# A nanobody against ADP-ribose pyrophosphatase: interface review

Target, ADP-ribose pyrophosphatase from Pseudomonadota: MSWRDDLGGPKGEPRIEFVRREPAFEGFFRLDRVHMRHLRYDGQWTPVFTREIFERGESACILLYDPKLSLVVLVEQFRGAAARGEAGPWLVEVVAGIVEGGESPESVARREAVEEAGCTVSDIIHIGKYWLSPGGTSERTDLYVGRVDASAAGGIHGLEEEVEDIRVVVVPLDEAVAACGNQITTAPAVILLQWLALQRNEVARRWGVEP

Starting nanobody: QVQLVESGGGLVQAGDSLRLSCAASGRTSSKVYMGWFRQALGKEREFVAVISWGSGREYYTDSVKGRFTISRDNAKNTVYLQMNSLKPEDTAVYYCARTLRDEFPNPTNLAAYPYWGQGTQVTVSS

Structure prediction before any mutation:
Amino acid sequence: MSWRDDLGGPKGEPRIEFVRREPAFEGFFRLDRVHMRHLRYDGQWTPVFTREIFERGESACILLYDPKLSLVVLVEQFRGAAARGEAGPWLVEVVAGIVEGGESPESVARREAVEEAGCTVSDIIHIGKYWLSPGGTSERTDLYVGRVDASAAGGIHGLEEEVEDIRVVVVPLDEAVAACGNQITTAPAVILLQWLALQRNEVARRWGVEP
Amino acid sequence: QVQLVESGGGLVQAGDSLRLSCAASGRTSSKVYMGWFRQALGKEREFVAVISWGSGREYYTDSVKGRFTISRDNAKNTVYLQMNSLKPEDTAVYYCARTLRDEFPNPTNLAAYPYWGQGTQVTVSS
């Protein structure tokens, strides 16, 4: 019946033991070697094992949406980690930023919307907090949809504007959704675009806009 | 292409204060860390203090905590280092440095900083 009640791993405390943590690499990024063990589902402990964990902290991502014009404001930028991809390393993304201690993720999302896209967010919806790639990185991200005036973003027809190596891309919502999995392949953008496609009438109602 | 221009160095007595300034050319992204490293004669360049441009979060090496304060003026695109209670071991060339606009750099590590100023000498006599 309630499969949700069975989630969360083996019962008991302690069920995780952190034996040792040491730097594996400290440069532009930080990679830690963590020695740990955990309780198994049968109640026995694993041996101590090692994981190399890419410590990335937390981020906030926001899809900028103009519900009156049915436009979204996205950004395109170079990503070195994507250089081996067949479509090249300039990826279409949502506005994003790093969340540091003492900041709220929402305040980061609002600030980065101004910095990266020149957009002031008037209404905002929190979608949730997500692990991005927990097999290798500790990064979590808060995802938002924010209401903007897309005419202020430098064009309605997808006009390209270069801001500090970031290009602003303004497109119709339905076209952006159709591009998911093709021209738009960054996971936060796809999650947010598809969420908005499913929730667009509720968002319009919530923001007092004709659907 | 980013240019960093330091000022405010000089010769002072132990216990005195100095304020360093570093003006950056162009616009500074909220995703950037900016601040100060120093190099004493015969030693390697070391981290002193950096500030996140976006959040304002401050990082200090242990030997300067409580004595040095880093701050920023976003409108002037300038970072400051207020150095109080100076000691002879603070004598060094102080370099302004700035990260690239990449996510999650290690802000206290030299490897995160491709942009450097020319340096300003701080000399503290005993």

The site is largely acidic. The binder's CDR1 meets a target helix carrying Glu112 and Glu115, while CDR2 lies against target Glu100. CDR3 stretches from target Glu164, across a patch formed by Arg56, Gly57, Glu58, Ile98 and Glu139, to a loop carrying Gly27 and Phe28.

Numbering is sequential along each chain and follows no antibody scheme. All structures and binding effects here are computed, not measured.

## CDR1 and the core of CDR3

The first candidate is S30R, at a CDR1 serine that hydrogen-bonds to target Glu112 and rests against Glu115. The swap makes for a worse predicted binder. No reliable bound arrangement emerges, so contacts cannot explain why arginine fares poorly beside these acids.

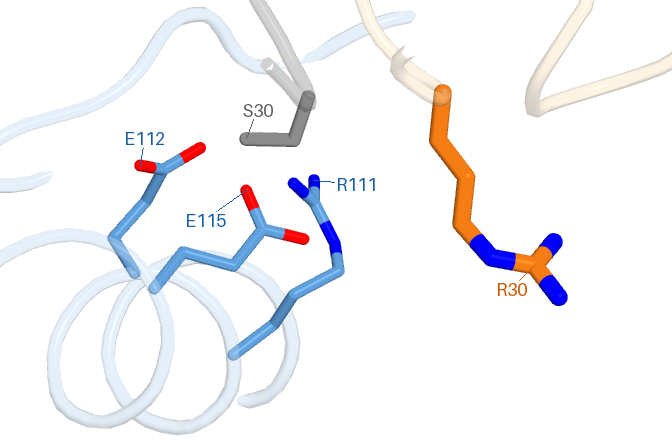
S30R beside target Arg111, Glu112 and Glu115, with the old side chain gray, the new one orange and target residues blue. Throughout, dashed lines are the polar contacts of just the one model drawn; a bond that most other predictions lack is treated as absent in the text.

N106M replaces a CDR3 asparagine that hydrogen-bonds to the backbone of target Gly27 and pairs its own backbone with that of Phe28. In the prediction, this variant looks like a worse binder than the working design, still the starting sequence. Its placement is uncertain, but methionine may lack a polar group that this position needs.

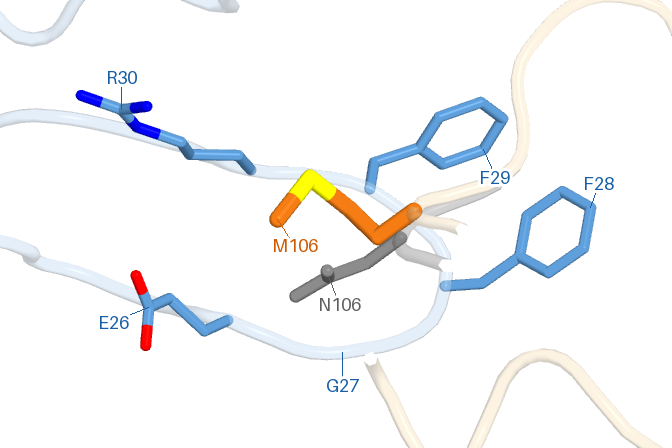
N106M beside the target stretch from Glu26 to Arg30.

E103G+F104Y+P114A alters CDR3. Binder Glu103 forms a salt bridge with target Arg79, Phe104 lies on the patch around target Ile98, and Pro114 has no steady partner. Together the swaps are predicted to reduce affinity. The binding geometry is unresolved; losing the salt bridge may contribute, but no swap can be singled out.

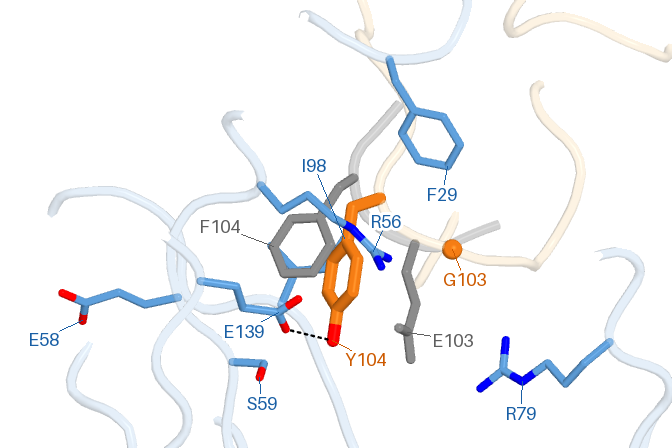
F104Y and E103G near target Arg56, Arg79, Ile98 and Glu139.

S29N+R101N+A111N replaces a serine that grazes target Glu115 and Glu164, an arginine that bridges to Glu116 and Glu164, and an alanine resting on Gly27. Predicted binding worsens. There is no dependable complex to inspect, though removing a positive charge from between target acids is a plausible cost.

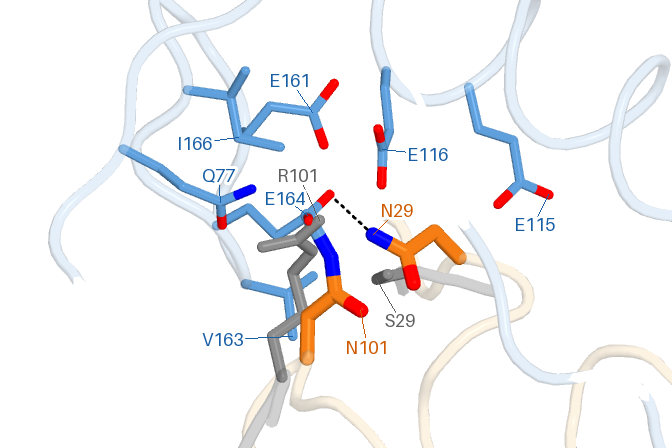
R101N and S29N near target Glu115, Glu116, Glu164 and Ile166.

S30R+K31N+F104R changes both loops. Binder Ser30 and Lys31 contact target Glu112, the lysine also engages Glu116 and the Ala96 backbone, and binder Phe104 covers the Ile98 patch. This variant's affinity is estimated to be higher than that of the working design, which it replaces.

The nanobody shifts. Its Arg30 pairs with target Glu103, and its Asn31 makes only light contact. Its Arg104 hydrogen-bonds to the backbones of target Arg56 and Glu58 and forms a salt bridge with Glu139, despite the nearby positive charge of Arg56. Binder Arg98 and Leu100 now meet target Glu162, while Tyr33 and Ser55 lose their hydrogen bonds to target Glu100. Since S30R alone is unfavorable, the gain presumably depends on one or both of the other swaps, perhaps through the new placement.

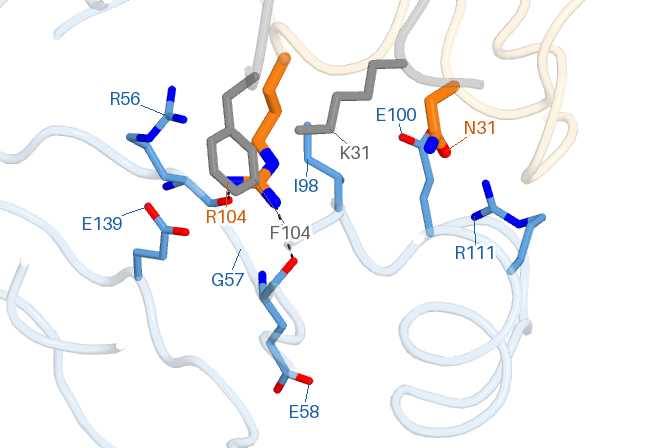
F104R and K31N with target Arg56, Glu58, Ile98, Glu100, Arg111 and Glu139.

## The outer edge of CDR1

T28S removes a methyl group from a binder residue with no lasting target contact. It makes for a better computed binder and is carried forward. The serine has no steady partner either, but binder Arg27 gains a salt bridge to target Glu161, and binder Arg30 trades target Glu103 for Glu115 and settles against Arg111. The benefit is probably indirect, through the shape of the loop.

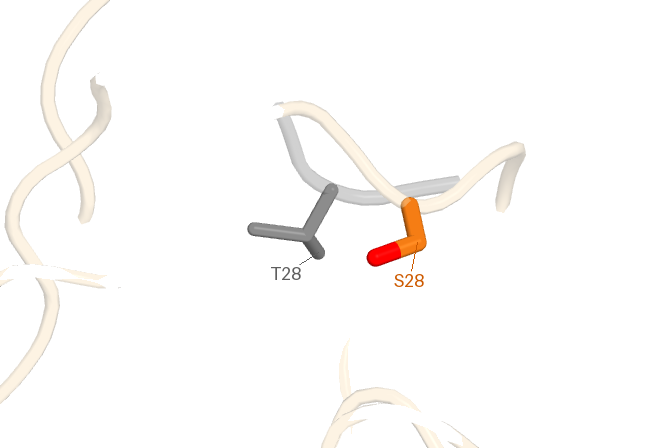
T28S, with no target residue close enough to be drawn.

Next door, S29F replaces a serine that only brushes target Glu162. The variant is modelled as a better binder than the working design, and the swap is kept. The new ring finds no consistent target contact, so the interface does not explain the gain.

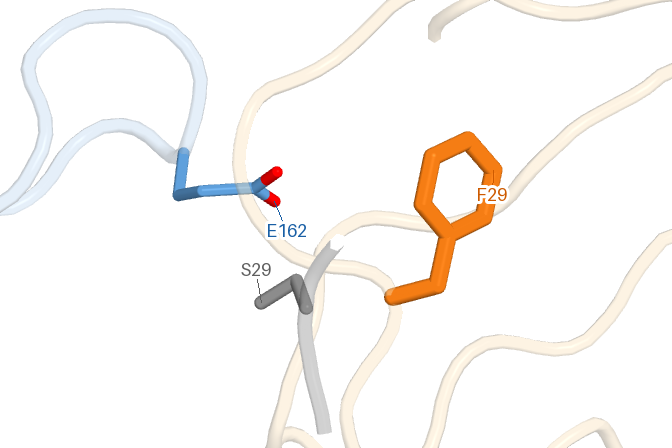
S29F near target Glu162.

## CDR3 along the target's Gly27 loop

N109E changes an asparagine that hydrogen-bonds to the backbone of target Glu26 and lies against Gly27. Compared with the working design, it is predicted to reduce affinity. The glutamate touches both residues but lacks the hydrogen bond. Exchanging a donor for a negative charge beside target Glu26 is the likely penalty.

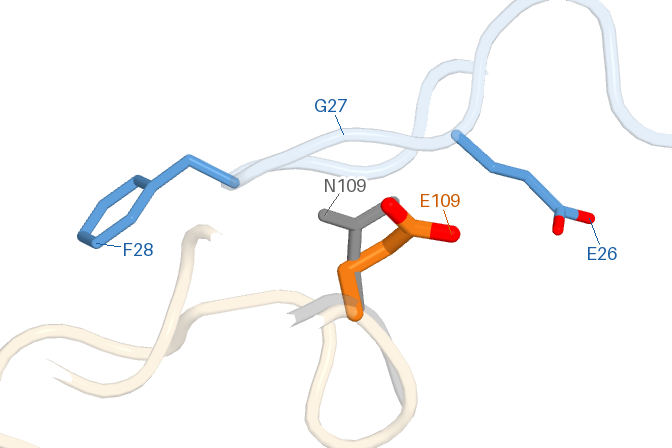
N109E beside target Glu26, Gly27 and Phe28.

A112F enlarges an alanine that just reaches target Phe28. Predicted binding worsens sharply. The ring contacts target Gly27 and Phe28, but binder Asn106 leaves target Phe29, and binder Arg104 loses its packing against Arg56 and exchanges Glu139 for Glu100. The extra bulk seems to displace CDR3, at a cost that outweighs the local contact.

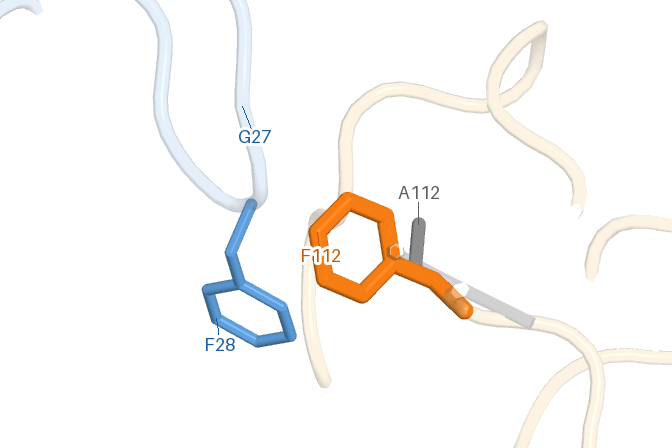
A112F beside target Gly27 and Phe28.

## The acidic helix and the Ile98 patch

In R30S+N31K+E103G, the outgoing arginine forms salt bridges with target Glu112 and Glu115, the asparagine rests on Glu100, and the glutamate on Phe28. Affinity is estimated to be far lower than that of the working design. No trustworthy placement is found. Restoring the original residues at 30 and 31 may conflict with the shifted binding mode, and glycine may loosen CDR3, but these effects cannot be separated.

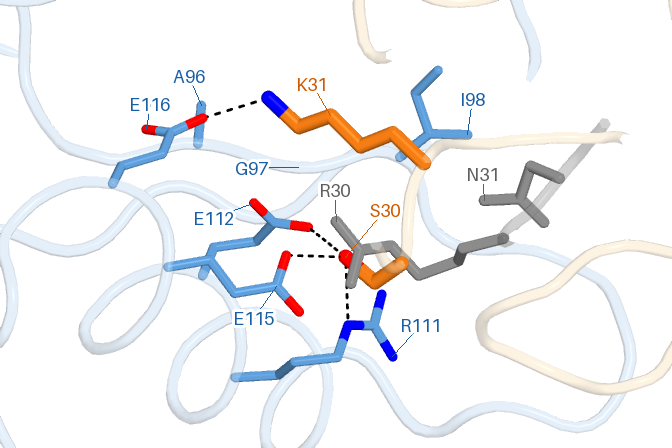
R30S and N31K near target Ala96, Arg111, Glu112, Glu115 and Glu116.

R30D reverses the charge of that same binder arginine, which lies against target Arg111 as well as the two helix glutamates. The swap makes for a worse predicted binder. Aspartate pairs with target Arg111 but sits near Glu115, as binder Asp102 now does too, and binder Arg104 loses its bridge to Glu139. In this placement, complementing the helix's acids appears to matter more than complementing its arginine.

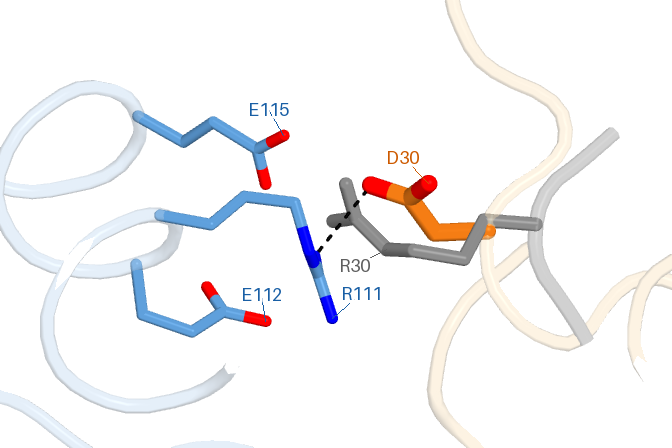
R30D beside target Arg111, Glu112 and Glu115.

R30S+N31K+R104Y replaces the CDR1 residues facing the helix and target Glu100, along with the arginine that holds target Glu139 and the Arg56 and Glu58 backbones. In the model, this candidate looks like a much worse binder than the working design. It has no well-defined bound position, possibly because two positive anchors are removed at once.

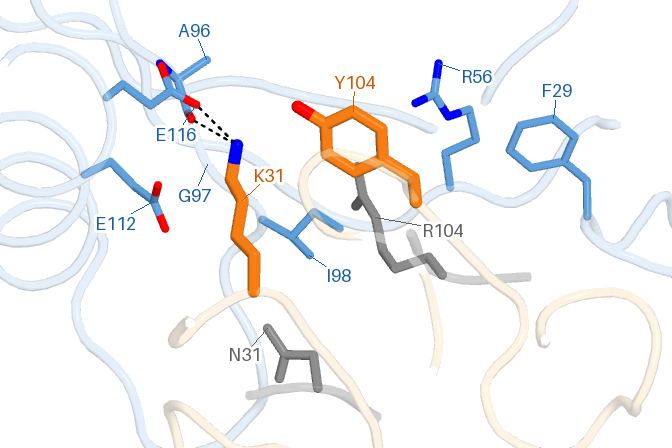
R104Y and N31K near target Arg56, Ala96, Ile98, Glu112 and Glu116.

S28I+E103G+R104Y changes a serine that skims target Leu159 and Glu162, the glutamate on target Phe28, and again the arginine paired with Glu139. It is predicted to reduce affinity greatly. Binder Ile28 has no steady partner and Gly103 makes only glancing contact, while Tyr104 occupies the patch and hydrogen-bonds to target Glu139. Binder Arg27 moves from target Glu161 to Glu115. Tyrosine reproduces neither the salt bridge nor the backbone bonds of arginine, which may matter, although every candidate containing E103G so far also ranks lower.

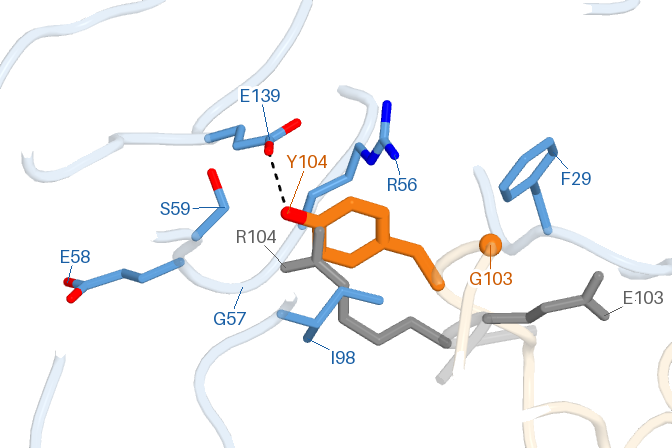
R104Y and E103G with target Phe29, Arg56, Gly57, Ile98 and Glu139.

## Around target Phe28 and Glu161

A111G strips the methyl group from a CDR3 alanine nestled against target Gly27 and Phe28. Computed binding worsens. Glycine keeps only faint contact with Phe28, and although binder Ala112 moves onto that ring, binder Asn109 loses its hydrogen bond to target Glu26. The methyl probably helps seat this stretch of the loop.

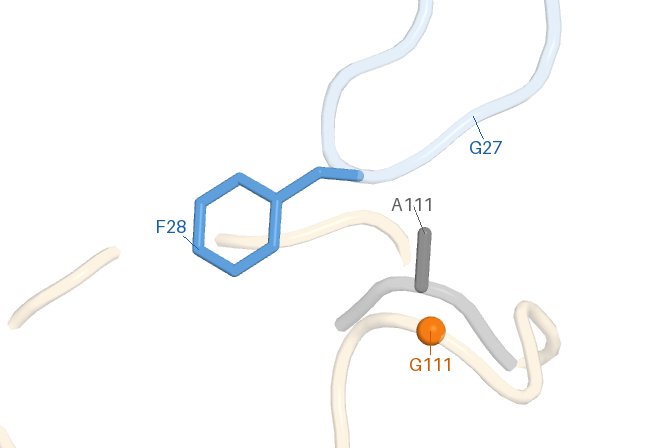
A111G beside target Gly27 and Phe28.

N106H replaces the asparagine that pairs backbones with target Phe28 and now leans on target Phe29 and Arg30. Affinity is estimated to be close to that of the working design, which stays unchanged. Histidine retains these contacts and adds a hydrogen bond to target Glu26. Meanwhile binder Arg104 gives up target Glu139 for Glu100 and the Val99 backbone, so gains and losses may cancel.

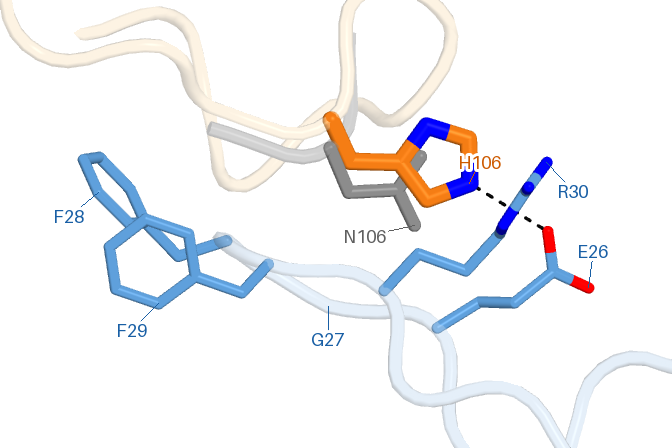
N106H with target Glu26, Phe28, Phe29 and Arg30.

R27W changes a CDR1 arginine that lies along target Leu159 and forms a salt bridge with Glu161. It is expected to make a worse binder. Tryptophan rests on target Glu161 and hydrogen-bonds to Glu162, but these neutral contacts apparently do not replace a charge pair on so acidic a loop.

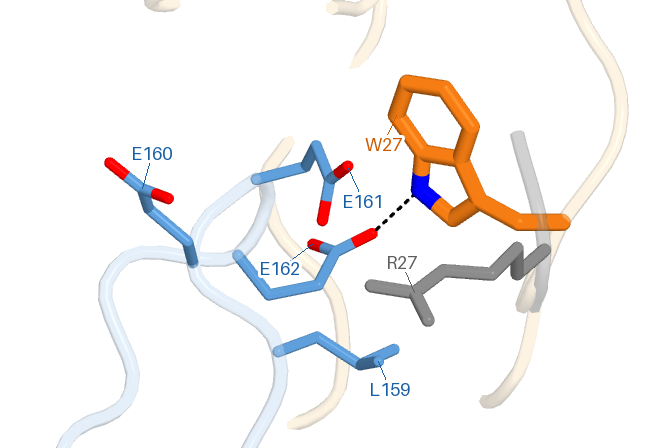
R27W beside target Leu159, Glu160, Glu161 and Glu162.

P105W replaces the CDR3 proline that sits against target Phe28. The modelled variant looks like a worse binder than the working design. Tryptophan still meets that ring, but binder Glu103 no longer does, and binder Arg30 loses its bridge to target Glu112. Proline's compact, rigid shape may help position the rest of the interface.

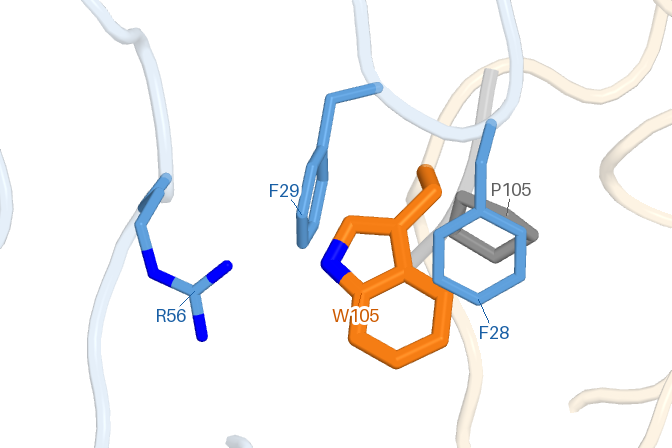
P105W near target Phe28, Phe29 and Arg56.

## The whole interface

The best design carries T28S+S29F+S30R+K31N+F104R. It is predicted to bind far better than the starting nanobody, with moderate confidence in the modelled interface.

Its sequence: QVQLVESGGGLVQAGDSLRLSCAASGRSFRNVYMGWFRQALGKEREFVAVISWGSGREYYTDSVKGRFTISRDNAKNTVYLQMNSLKPEDTAVYYCARTLRDERPNPTNLAAYPYWGQGTQVTVSS

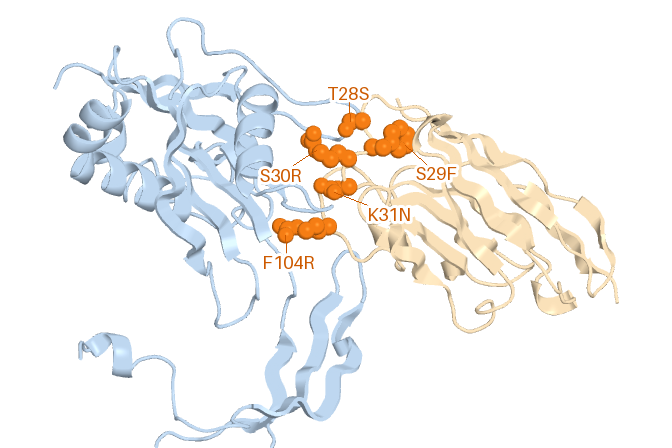
The whole complex, with the target pale blue, the binder pale orange and side chains that differ from the start as orange spheres.

The predictions favor positive side chains placed against this target's glutamates. Binder Arg27 meets Glu161, Arg30 meets Glu112 and Glu115, Arg98 meets Glu162, and Arg101 meets Glu115 and Glu164. Binder Arg104 combines a bridge to target Glu139 with backbone hydrogen bonds. Context matters, however: arginine at binder position 30 is unfavorable when added alone, and Arg104 is never tested as a single swap.

Along the target's Gly27 and Phe28, the predictions favor a close fit, with binder Pro105, alanines at 111 and 112, a neutral hydrogen-bond donor at 109, and asparagine or histidine at 106. In CDR1 they prefer Ser28 and Phe29, though neither makes firm contact. They argue against adding acids beside target glutamates, removing the paired arginines, introducing glycine at the CDR3 positions tried, and putting large aromatic side chains at binder positions 105 or 112.